The target is a MafI family immunity protein from Bernardetia, or possibly one domain of it.

Target sequence: MIFSRKNETKNLINSIINQAANLGLSNQNIIEVKEFVEYNESGIALELIITQIYEYEIKINKSFYEDVERLAKKFKMEEDNYSFLIELITD

Starting nanobody, numbered sequentially along the chain: QVQLQQSGGGLVQAGGSLRLSCAASGRTSSYNIYGWFRQAPGKEREFVGGIRRVPGRTTYADSVRGRFTISRDDAKATVYLQMNSLKPEDTAVYYCATGRFGSSAEIDEDYGIWGQGTQVTVSS

Modelled complex:
Amino acid sequence: MIFSRKNETKNLINSIINQAANLGLSNQNIIEVKEFVEYNESGIALELIITQIYEYEIKINKSFYEDVERLAKKFKMEEDNYSFLIELITD
Amino acid sequence: QVQLQQSGGGLVQAGGSLRLSCAASGRTSSYNIYGWFRQAPGKEREFVGGIRRVPGRTTYADSVRGRFTISRDDAKATVYLQMNSLKPEDTAVYYCATGRFGSSAEIDEDYGIWGQGTQVTVSS
């Protein structure tokens, strides 16, 4: 039984959460996102990060967007459910 | 805990218009997808249209495209279905529903919270 793929996904969502916190996502959103990850709802966690960053117009960098895109593709999210974050890239 | 309260509906002549409302209350932060479904007597429930609140993207069944429009009022936490050019075959009980992130707008099993239903009757 091999779990390396699950560990890679878990590491990426946790990195995205830490980056989102540093970019200014609220403490309340971070608590909710971590709760979803704890309950194996990392897809919901990612979408919550995406929508709250957009709704509050939090500026992001290209590296953060690329991490979000990579994880979204692993979750098979439709591109138009995250690509609108490109508007918020400032570098 | 999210609840959906529907309003609107009723009897209207063919060619007429109605607007249905779906007001959400409770902790809605993890619910981004709202869908409208309908069920005519003796038929399976079918998708009518849906909206992803962020970034505001809508999707419609082919049978209603161009006649029905979904909109939202975020201050009232309410989603609307504007139904124009109504036909007798639009007669059904209409349901709104909401799903968490990751839900498909068209798949009713992906929706966890449902409104009580509203009858729409279109007479010839």

All structures and binding outcomes here are predictions, with no measurements behind them.

The first mutant, P55L, is less likely to bind than the starting design, by the model. In CDR2, P55 rests against the target's F84, whereas the leucine mutant has no reliable placement on the target. Leucine is also hydrophobic, so the loss may lie in proline's compact shape or its restraint on the backbone.

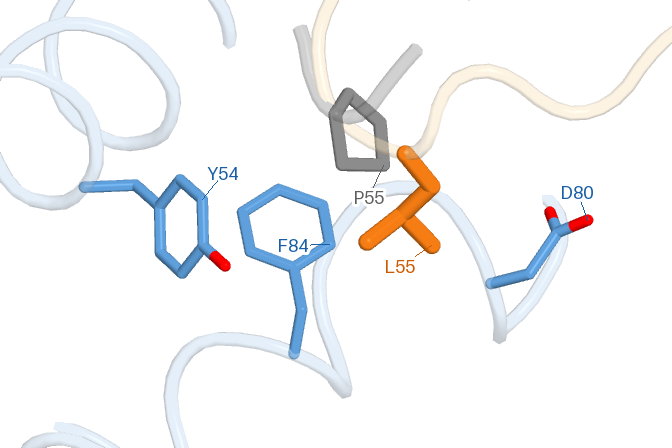
P55L near the target's Y54, D80 and F84, with the old side chain gray, the new one orange and target residues blue. These views use one predicted model apiece and draw its polar contacts as dashes; only those that persist from model to model count as bonds in the text.

Y34F/A105Y lowers the predicted chance of binding. Neither Y34 in CDR1 nor A105 in CDR3 has a steady contact with the target, yet the mutant cannot be placed with confidence. The contacts explain neither the drop nor which edit causes it.

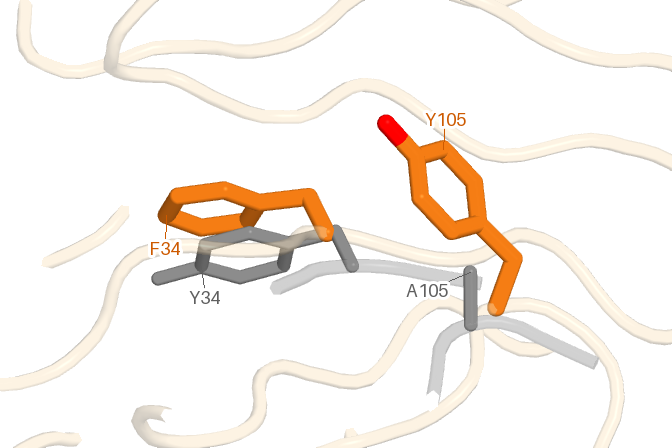
Y34F/A105Y, with no target residue close enough to be drawn.

With R52S, the model finds binding less likely. The CDR2 arginine forms a salt bridge with the target's E47 and a hydrogen bond to its N81. Serine is short and uncharged, and losing that double anchor probably explains why no dependable pose emerges.

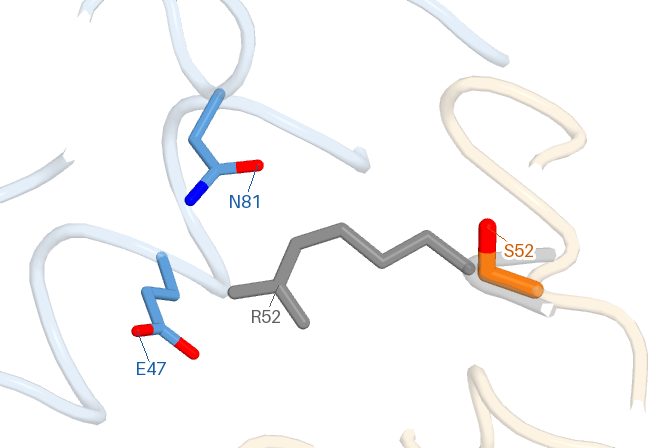
R52S with the target's E47 and N81.

R100S leaves the predicted likelihood of binding about the same. Serine at this CDR3 position touches the target's I44 just as arginine does, so the charge seems dispensable here. The binder's N32 picks up target T51, while its F101 trades target E47 for F75. The starting design remains the running best.

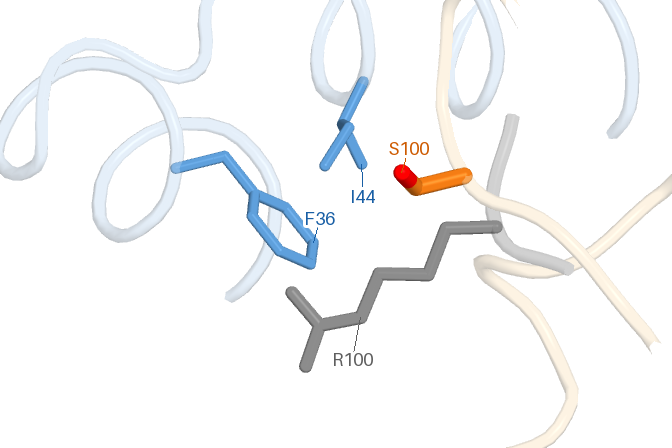
R100S beside the target's F36 and I44.

F101G/G102P is more likely to bind, by the model, and becomes the running best. F101 had lain across the target's I44, E47, L48 and T51; glycine gives up that packing and makes a backbone hydrogen bond to E47. Next door, G102 had only grazed E47, whereas proline sits against the target's M77. The binder also gains a hydrogen bond from S29 to target E32, and packing of N32 on target T51 and R100 on target F36. Removing the ring may let CDR3 settle closer while proline stiffens it, but neither edit can be credited alone.

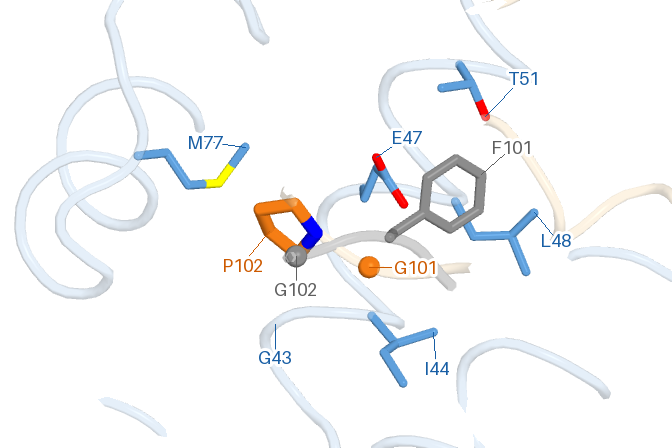
F101G/G102P among the target's G43, I44, E47, L48, T51 and M77.

V54Y makes binding less likely in the model than it is for the running best. The CDR2 valine fits against the target's T51, Y54 and F84. The tyrosine instead lies by the target's L48 and Q52 and hydrogen-bonds to its E32, which loses its bond to the binder's S29. Although the binder's D74 is no longer close to the like charge of target E55, the ring appears too large for valine's niche.

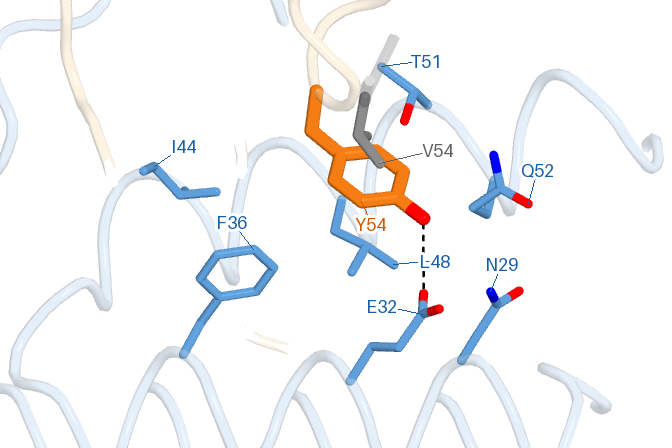
V54Y, with the old binder laid onto the new pose, near the target's E32, L48, T51 and Q52.

For S29F, the predicted chance of binding falls sharply. The CDR1 serine's hydrogen bond to target E32 is impossible for phenylalanine, and the mutant finds no convincing pose. A bulky, rigid ring may not fit at this spot.

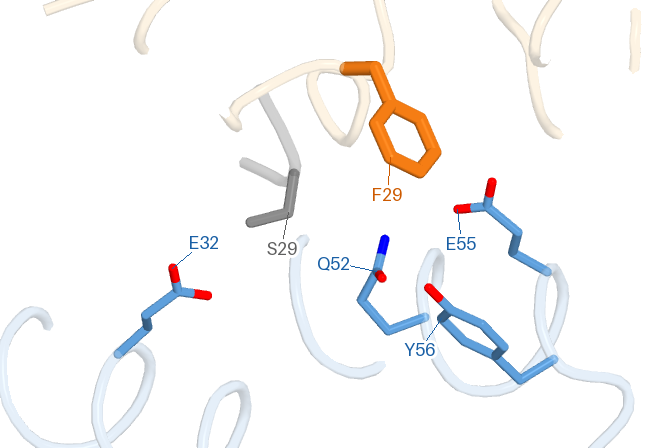
S29F, laid onto the earlier design's pose, near the target's E32, Q52, E55 and Y56.

P55Q is much less likely to bind, by the model. A flexible, polar side chain replaces the ring that leans on the target's F84, and the pose becomes uncertain. As with leucine, the likely loss is proline's fit or its hold on the loop.

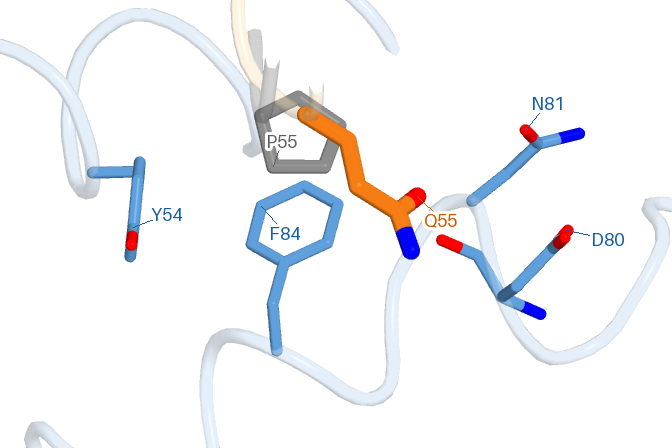
P55Q beside the target's Y54, D80, N81 and F84.

The model rates S103G as more likely to bind, so it joins the running best. Neither serine nor glycine keeps a steady target contact from this CDR3 position, but the binder's R52 now packs against target N81. The benefit is presumably indirect, perhaps because glycine eases the turn after P102.

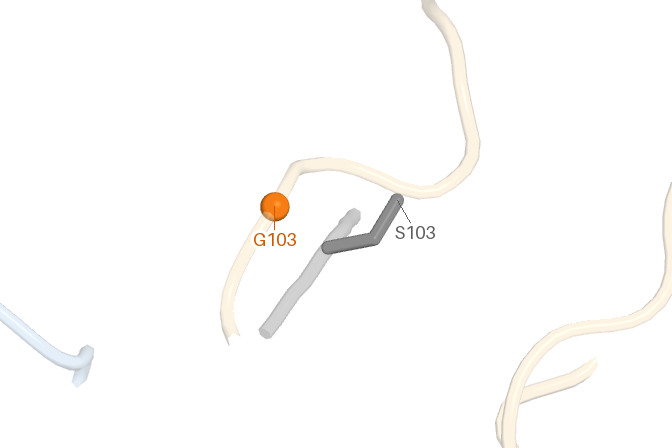
S103G, with no target residue near enough to be shown.

P55D cuts the predicted likelihood of binding steeply. Proline's contact with the target's F84 gives way to an unresolved pose. Beyond removing the ring, aspartate would put a negative charge near the target's D80, which may add to the cost.

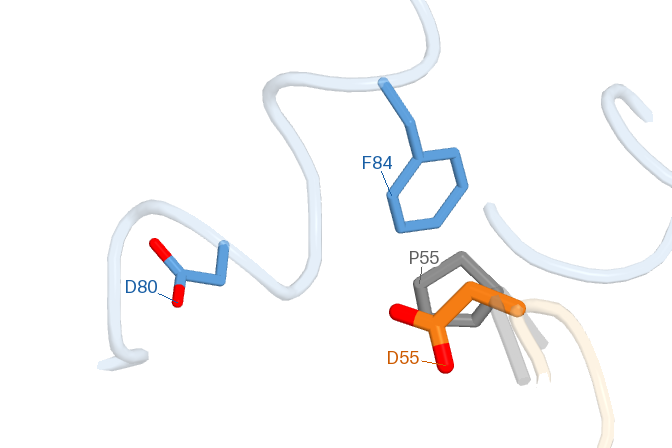
P55D, laid onto the earlier design's pose, with the target's D80 and F84.

S29I is more likely to bind, by the model, and is carried forward. In the running best, S29 by now only brushes the target's E32, L48 and Q52, whereas isoleucine packs against the last two. The gain comes despite losing the binder's R57 hydrogen bond to target N81 and its R100 contact with target F36. Set beside S29F, this suggests room for a branched aliphatic side chain but not an aromatic ring.

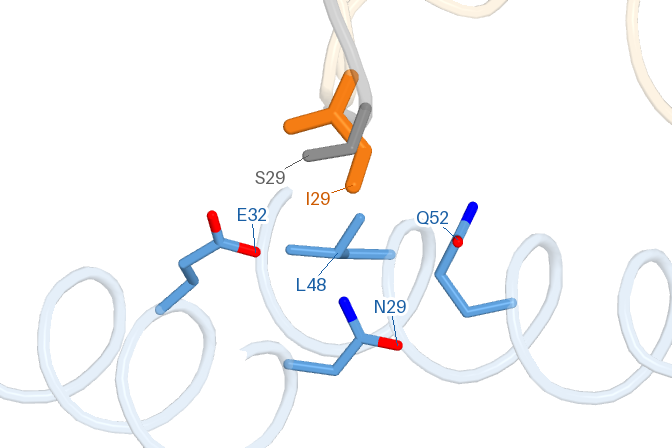
S29I among the target's N29, E32, L48 and Q52.

With R27P/R57D, binding becomes far less likely in the model. R27 in CDR1 had a salt bridge to target E32, and R57 in CDR2 had one to target D80; neither replacement keeps a steady contact. The pose shifts, and the binder's R52 loses its bridge to target E47 and its packing on N81. Swapping two positive charges for a proline and a negative charge plausibly suits this acidic surface poorly, though each edit's share is unknown.

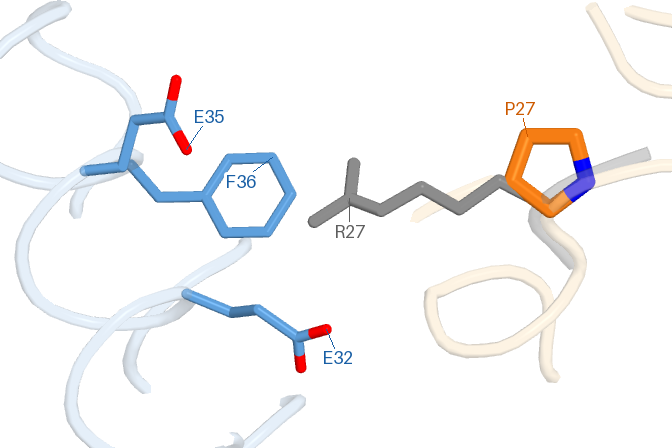
The R27P edit near the target's E32, E35 and F36.

G101L/P102G is also far less likely to bind, by the model. Leucine touches the target's G43 and E47 but lacks glycine's backbone hydrogen bond. At 102, proline's packing on target G43 and M77 dwindles to a faint touch on N81. The binder's R52 switches its salt bridge from target E47 to D80, its R27 loses E32, and its I29 loses Q52. The glycine-proline pair thus seems to help position all three loops.

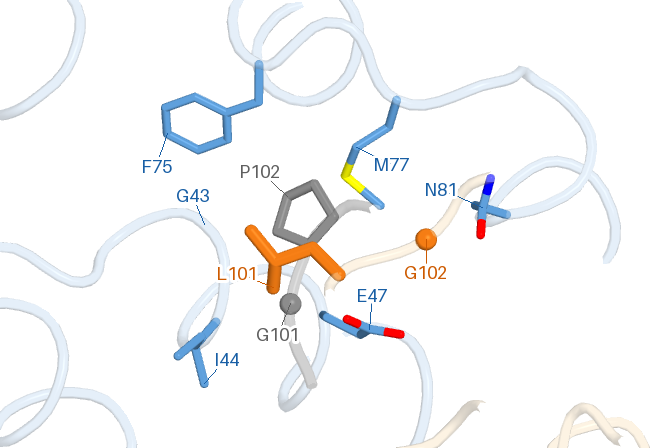
G101L/P102G with the target's G43, I44, E47, M77 and N81.

The model gives R53N/P55I a much lower chance of binding. The edits remove R53's salt bridge to target E55 and P55's packing on target Y54 and F84, leaving no trustworthy pose. Since every earlier replacement of P55 is unfavorable alone, this mutant cannot show how much R53 matters.

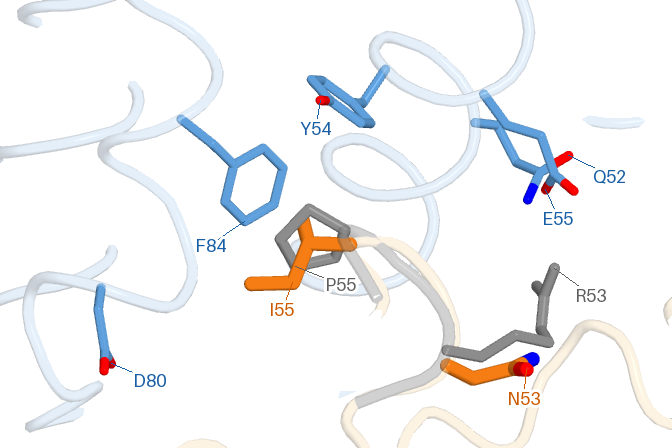
R53N/P55I, laid onto the earlier design's pose, near the target's Y54, E55, D80 and F84.

S30N comes out less likely to bind, by the model. Serine and asparagine at this CDR1 position both touch the target's F36, so the contacts do not explain the decline. A larger polar group may sit less comfortably against the ring.

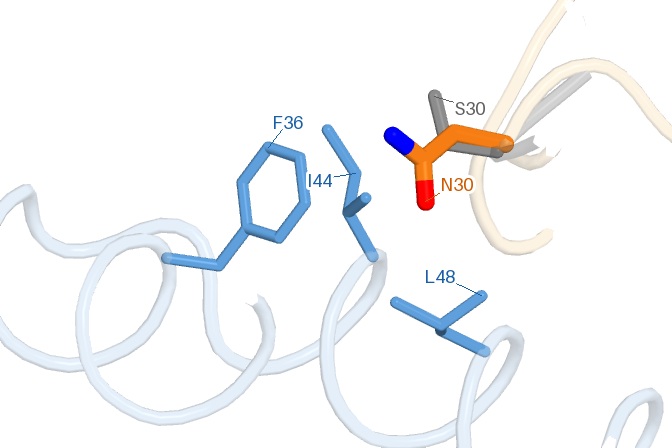
S30N beside the target's F36, I44 and L48.

Predicted binding is much less likely for S30D/G103D. S30 had rested on the target's F36 and G103 had skimmed its N81, and the mutant has no settled pose. Two added negative charges facing an acidic target, one beside a hydrophobic patch, are a plausible cause, as is losing the flexible glycine.

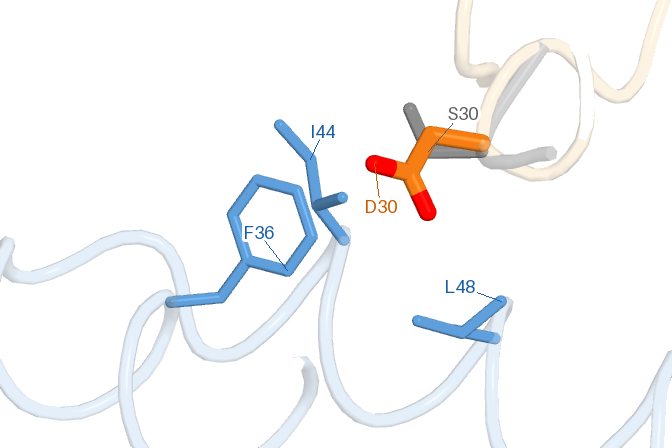
The S30D edit, laid onto the earlier design's pose, near the target's F36, I44 and L48.

R57T is more likely to bind, by the model, and becomes the running best. Arginine had packed against the target's D80 and formed a salt bridge with it, while threonine makes no steady contact. The contacts do not account for the gain, but that bridge is evidently not needed for a favorable prediction.

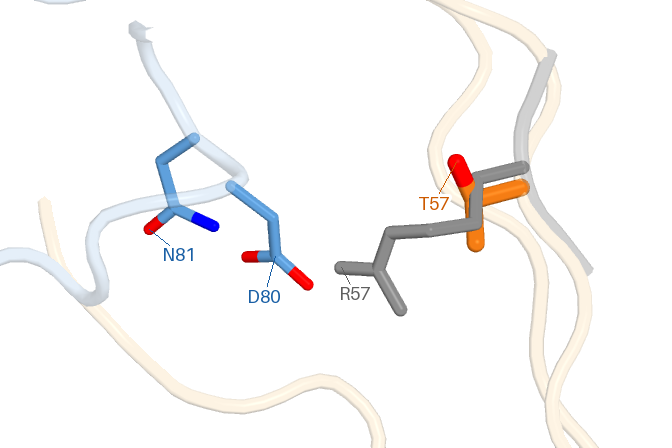
R57T near the target's D80 and N81.

The best design overall carries S29I/R57T/F101G/G102P/S103G. By the model, it is far more likely to bind than the start, and its interface is confidently placed.

Final sequence: QVQLQQSGGGLVQAGGSLRLSCAASGRTISYNIYGWFRQAPGKEREFVGGIRRVPGTTTYADSVRGRFTISRDDAKATVYLQMNSLKPEDTAVYYCATGRGPGSAEIDEDYGIWGQGTQVTVSS

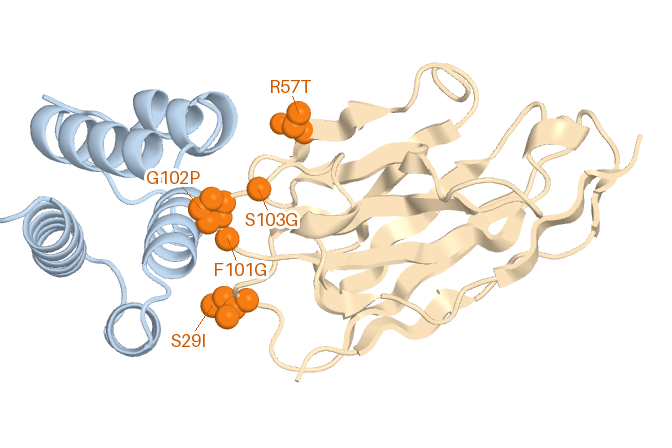
The whole final complex, with the target pale blue, the binder pale orange and side chains that differ from the start as orange spheres.

Against this largely helical, acidic site, the predictions favor well-placed positive charges around compact side chains. The binder's R52 holds the target's E47 and N81, and is the arginine with the clearest individual support. R27 and R53 pair with target E32 and E55, though each is changed only alongside another edit. Arginine is not needed at 100, and neutral threonine is preferred at 57.

For packing, the model favors V54 and P55 against the target's Y54 and F84, I29 against its L48 and Q52, and a small serine at 30 against its F36. In CDR3 it prefers G101, P102 and G103, which bring the backbone to target E47 and the proline to G43 and M77. The predictions argue against aromatic rings at 29 or 54, replacing P55, disturbing the glycine-proline pair and, more tentatively, adding aspartates that face the target.